# Substitutions in a minibinder against a CopG-like protein

The target was a CopG-like ribbon-helix-helix domain-containing protein from Chloroflexota.

Target sequence: MANTSVTIELPKTTFQQLQFVARKQHRSVPDVLKDILLKELPGLASLPYDVQSELAAFPDLSDDVLWLLARSALSKAQQEYLSGLNREAQRRPLSAEEKARQQALIDAYDRVLARRAQAAALLKTRGYDLSNPAVLQ

Starting binder: MSESVEERFERKFRDAPPDTPEKLVYNVVRGAGSFPHPGFTDEQKEAAFRFPEAIVEYLRREER

All structures and binding outcomes described here were computed, and none was measured.

## N27S/I55Q/Y58F

In the starting binder, Asn27 lay against the target's Pro133, and Ile55 against its Leu113 and Ala114. Tyr58 contacted target Leu47, Gln52 and Leu55 and hydrogen-bonded to the Ala56 backbone. The variant was predicted to be severely damaging and yielded no reliable bound structure. Placing polar glutamine on a nonpolar patch may have contributed.

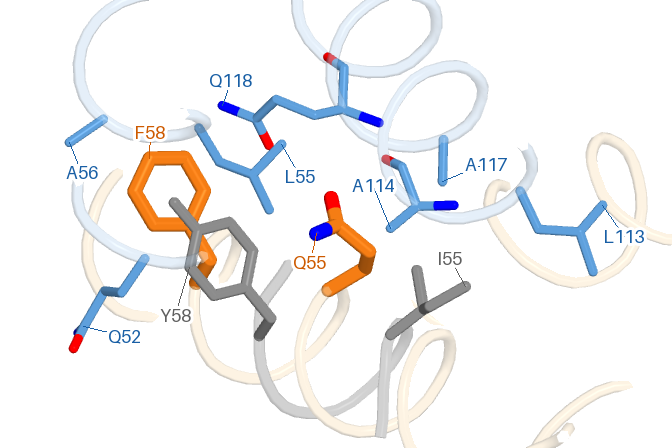
Y58F and I55Q near target Gln52, Leu55, Leu113 and Ala114, with old side chains gray, new ones orange and target residues blue. Only one of the repeated predictions is pictured each time, with dashes for its possible hydrogen bonds; the text follows the consensus of the predictions, so the two can differ.

## R30K/F40Y

Binder Arg30 grazed the target's Pro133, while loop residue Phe40 rested on its Asn86 and Ile106. The pair was predicted to be helpful and became the running best. Lys30 made no lasting contact, Tyr40 kept phenylalanine's partners, and binder His37 and Gln44 gained contacts with target Asn86 and Gln103, respectively. Tyrosine may suit this partly polar site, although neither substitution was tested alone.

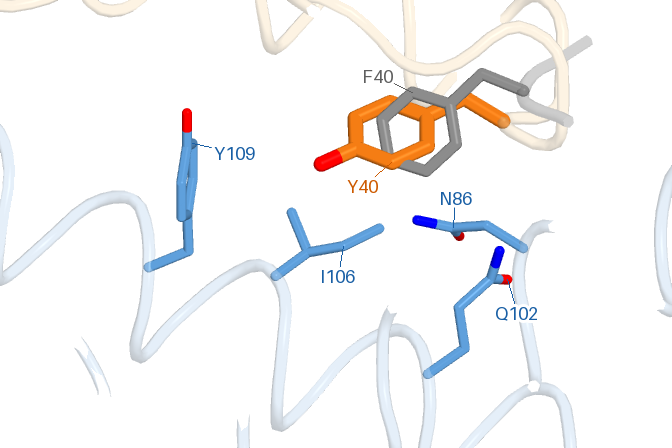
F40Y beside target Asn86, Gln102, Ile106 and Tyr109.

## R8L/Q44F/A54M

Binder Arg8 hydrogen-bonded to the backbone of target Lys39. Gln44 bonded to the target's Gln102 and Gln103 and touched its Ile106, while Ala54 sat against its Ala45, Ser46 and Leu47. The combination was computed to be highly unfavorable. Leu8 lost contact, Phe44 retained only Ile106, and Met54 kept its neighbors as the binder shifted. Lost hydrogen bonds and crowding by methionine were both plausible causes.

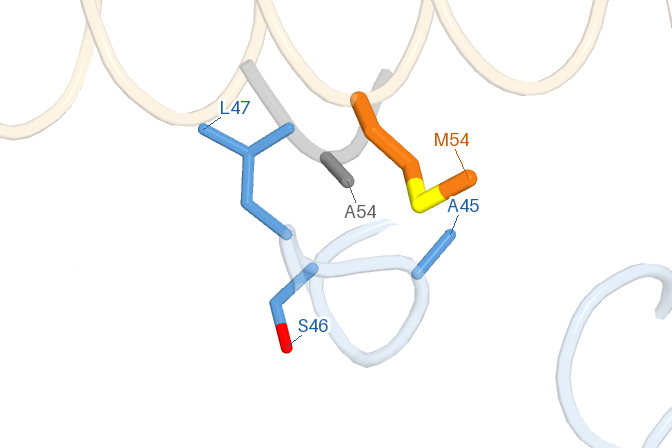
A54M against target Ala45, Ser46 and Leu47.

## F51L/Y58A

Both rings lay in the binder's third helix, Phe51 meeting target Leu47, Asp110 and Ala114, and Tyr58 covering Leu47, Gln52 and Leu55. Replacing them was predicted to destabilize the complex greatly. No dependable binding mode emerged, probably because too much packing surface had been removed.

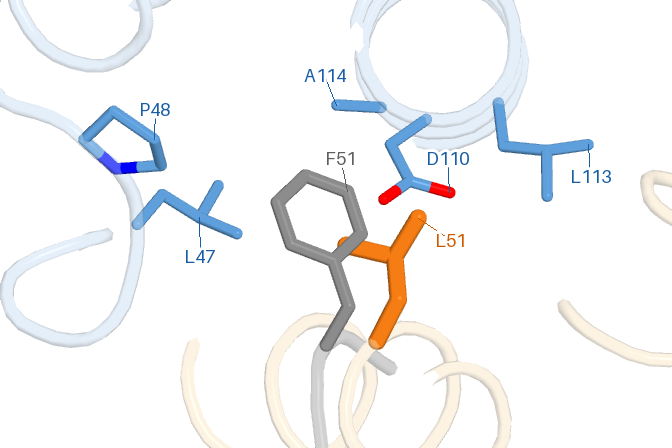
F51L among target Leu47, Asp110, Leu113 and Ala114.

## G31A

Gly31, in the binder's second helix, only brushed the target's Gln137. Alanine was predicted to be harmless but no better, and was not kept. Its methyl group reached target Leu136, a gain perhaps offset by contacts lost elsewhere.

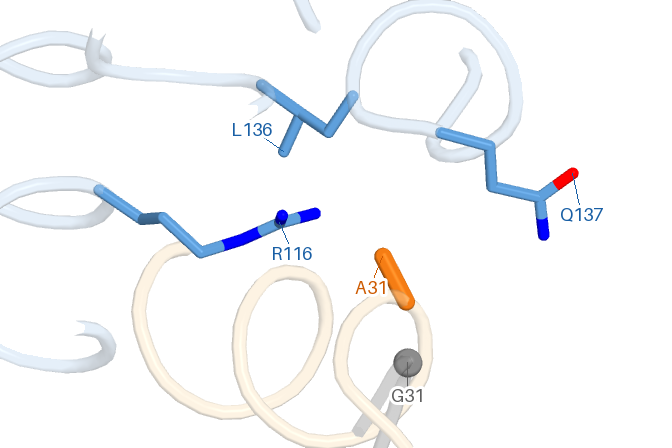
G31A near target Arg116, Leu136 and Gln137.

## R8Q

Arg8 reached from the binder's first helix to the backbone of target Lys39. The substitution was computed to be neutral, leaving the running best unchanged. Gln8 had no persistent partner, suggesting that the hydrogen bond was dispensable.

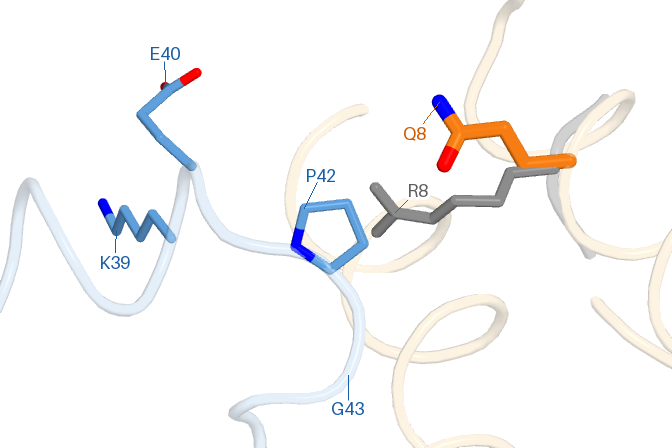
R8Q near target Lys39, Glu40, Pro42 and Gly43.

## F51R

The binder's Phe51 lay between nonpolar and acidic groups, touching target Leu47, Ala114 and Asp110. Arginine was predicted to be harmful. It formed a salt bridge with Asp110 but left the other partners. Charge pairing apparently did not repay the cost of confining a long, flexible, charged side chain where a compact ring had been.

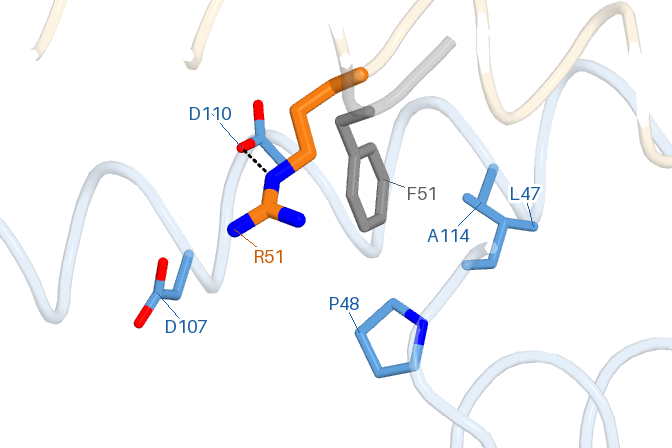
F51R among target Leu47, Asp107, Asp110 and Ala114.

## P52L

Pro52 sat within the binder's third helix without a regular target contact. Leucine was predicted to stabilize the complex, and this variant became the running best. Leu52 only skimmed target Leu113, but binder Leu24 and Asn27 engaged target Leu130, and binder Ala32 met target Arg116. Because proline lacks the amide hydrogen that helices use, the benefit probably came from a better-formed helix.

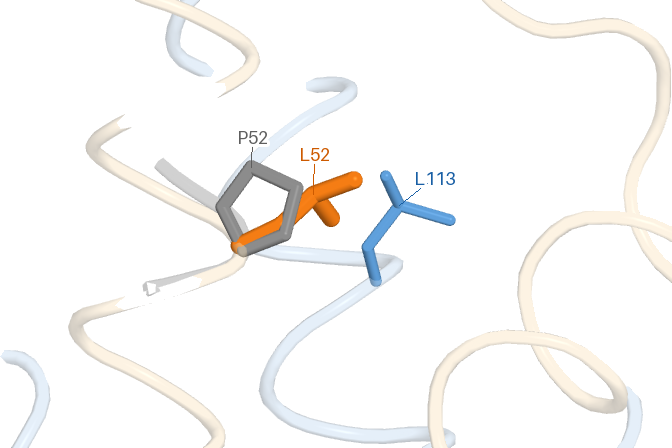
P52L beside target Leu113.

## G31M/F51L/Y58L

Binder Gly31 lay loosely near target Arg116, Pro133, Leu136 and Gln137, while Phe51 and Tyr58 flanked target Leu47. This variant was computed to be unfavorable. Met31 packed against Pro133, Leu136 and Gln137, but Leu51 kept only target Asp110 and Leu58 only Leu47. The loss of both rings may have outweighed methionine's added surface.

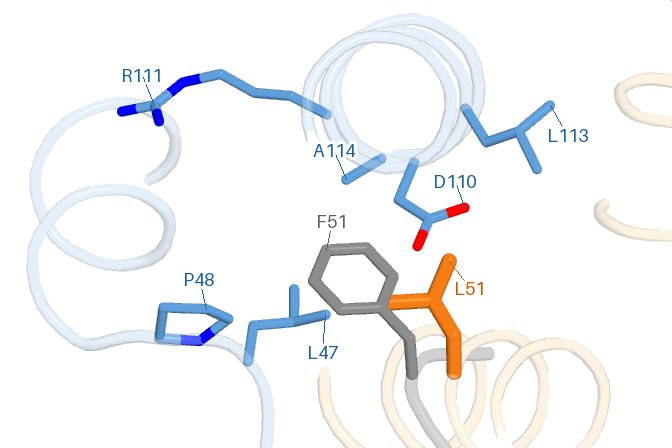
F51L near target Leu47, Asp110, Arg111 and Ala114.

## K12G

Lys12, in the binder's first helix, had no consistent target partner. Glycine was predicted to be tolerated, without improving on the running best. It also made no contact, as expected of a position outside the interface.

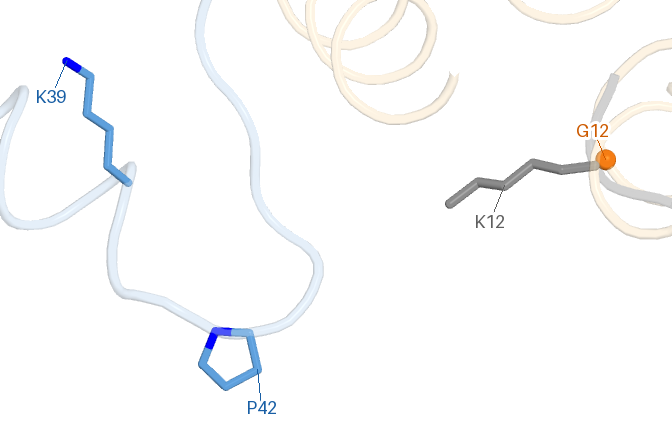
K12G with target Lys39 and Pro42.

## Y58F

Binder Tyr58 combined packing on target Leu47, Gln52 and Leu55 with a hydrogen bond to the Ala56 backbone. Removing its hydroxyl was computed to be neutral, and tyrosine was retained. Phe58 lost the bond but kept the packing and added target Gln118. The ring therefore seemed to matter more than the hydroxyl, and the failure of N27S/I55Q/Y58F probably arose from its other substitutions.

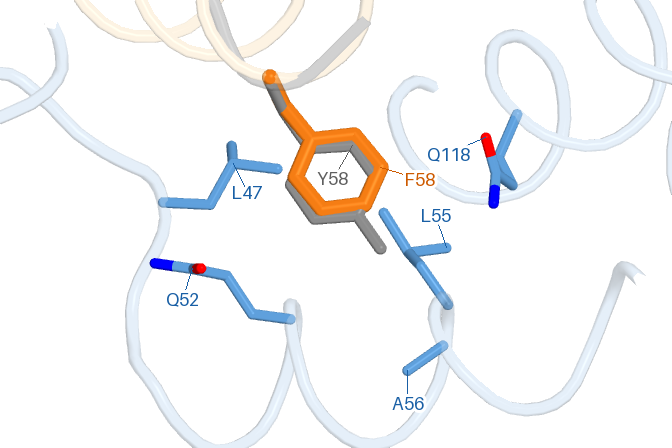
Y58F among target Leu47, Gln52, Leu55, Ala56 and Gln118.

## V28Y

Val28, in the binder's second helix, nestled against target Arg116 and Ala117. Tyrosine was predicted to be damaging. It hydrogen-bonded to the backbones of target Ala70 and Arg116 and spread onto Leu113, Ala120 and Leu136. However, binder Leu24 and Asn27 lost target Leu130, and binder Ala32 lost Arg116, suggesting that the large ring unsettled its own helix's fit.

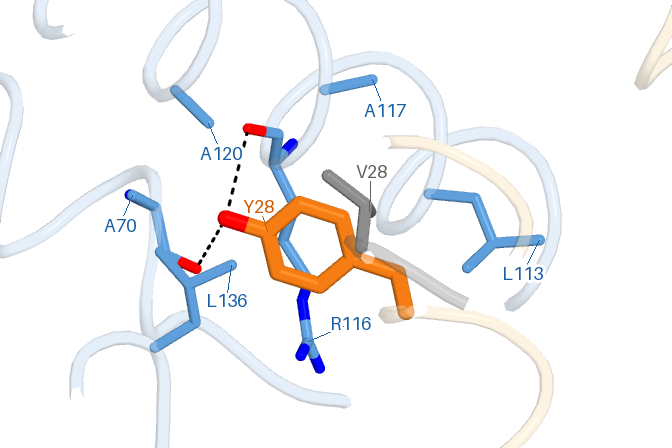
V28Y among target Ala70, Leu113, Arg116, Ala117, Ala120 and Leu136.

## V28E/K30I/I55L

Binder Val28 touched target Arg116 and Ala117, Lys30 grazed target Pro133, and Ile55 rested on target Leu113 and Ala114. Together the substitutions were predicted to destabilize the complex. Glu28 formed a salt bridge with Arg116, Ile30 made no contact, and Leu55 traded Leu113 for target Leu47 and Ala117. Binder Leu24 and Asn27 again lost target Leu130, which may have mattered, though no single substitution could be blamed.

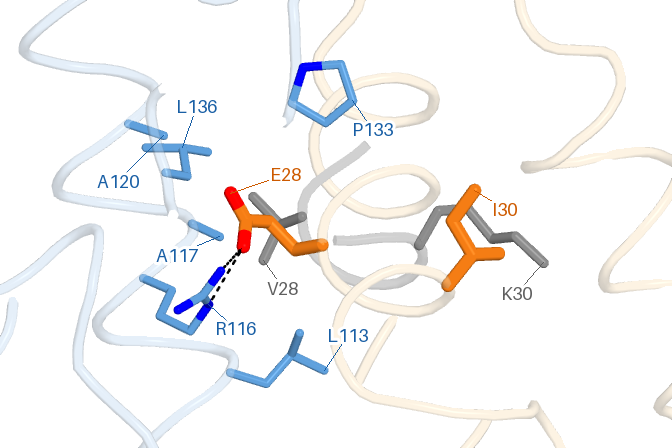
V28E and K30I near target Arg116, Ala117, Pro133 and Leu136.

## K30G/A32L/L59A

Binder Lys30 lightly touched target Pro133, Ala32 lay on target Arg116, and Leu59 covered target Ala117 and Ala121. The set was predicted to be harmful. Leu32 added target Ala73, Tyr109, Val112 and Leu113, but Gly30 had no partner and Ala59 scarcely reached Ala121. Lost packing at position 59 or a helix loosened by glycine could have outweighed the gain.

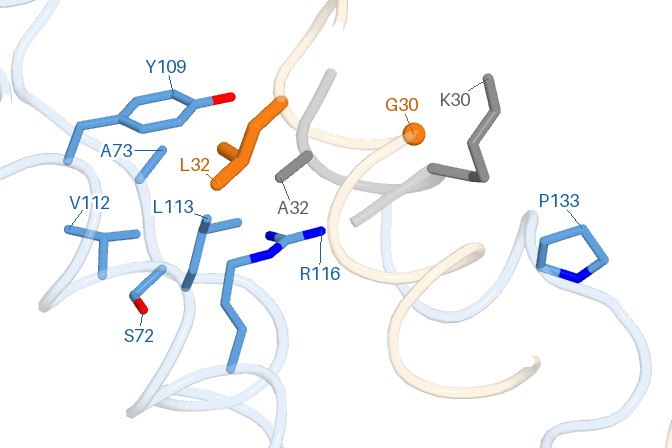
A32L and K30G near target Ala73, Tyr109, Val112, Arg116 and Pro133.

## S34G/F51H/R64Q

Binder Ser34 brushed target Tyr109 from a loop, Phe51 contacted target Leu47, Asp110 and Ala114, and the terminal Arg64 had no stable partner. The variant was predicted to be advantageous and became the running best. His51 gave up Leu47 and Ala114, as arginine had, but kept a ring against Asp110 and hydrogen-bonded to its backbone.

Gly34 still only brushed Tyr109, and Gln64 remained free. Binder His37 moved from target Asn86 onto Leu82 and Tyr109, while the backbone of binder Pro38 bonded to Asn86. Glycine may have let the loop settle, but its share could not be separated from that of the other substitutions.

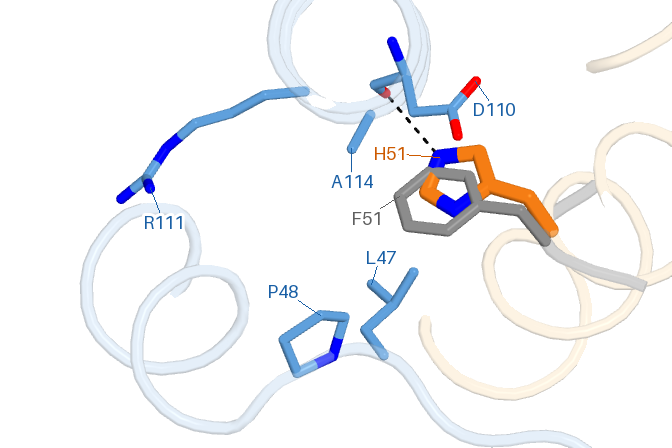
F51H beside target Leu47, Asp110, Arg111 and Ala114.

## V28W/H37Y/A54H

Binder Val28 met target Arg116 and Ala117, His37 met target Leu82 and Tyr109, and Ala54 met target Ala45, Ser46 and Leu47. Enlarging all three was computed to be strongly unfavorable. No credible complex was obtained, possibly because closely fitting sites had been overfilled.

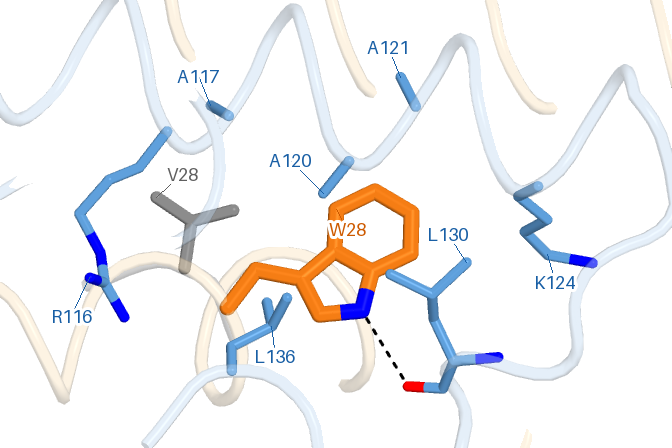
V28W near target Arg116, Ala117, Ala120 and Leu136.

## The final design

The best design overall carried R30K/S34G/F40Y/F51H/P52L/R64Q. It was predicted to be far more favorable than the starting binder, and its interface was modelled with confidence.

Final binder: MSESVEERFERKFRDAPPDTPEKLVYNVVKGAGGFPHPGYTDEQKEAAFRHLEAIVEYLRREEQ

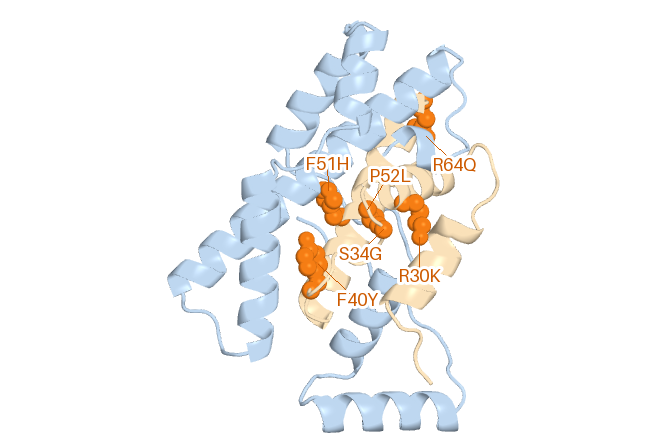
The final complex, with the target pale blue, the binder pale orange and the substituted side chains as orange spheres.

## What the predictions favor

Along the binder's third helix, the predictions favored an aromatic ring at position 58 against target Leu47, Gln52 and Leu55, and a compact ring, histidine in the best design, at 51 against target Asp110. Position 52 did better with leucine than proline. Small Ala54, nonpolar Ile55 and Leu59, and hydrogen-bonding Gln44 also seemed worth keeping, although they were changed only in combinations.

In the second helix, small nonpolar Val28 suited target Arg116 and Ala117, with binder Leu24 and Asn27 holding target Leu130. The best design also paired binder Asp19 with target Lys124 and laid its loop residues His37, Pro38 and Tyr40 across target Leu82, Asn86, Ile106 and Tyr109.

The predictions argued against bulk at position 28, arginine at 51 and removing the rings at 51 and 58 together. A new salt bridge or broader packing was no guarantee of improvement when neighboring contacts were lost.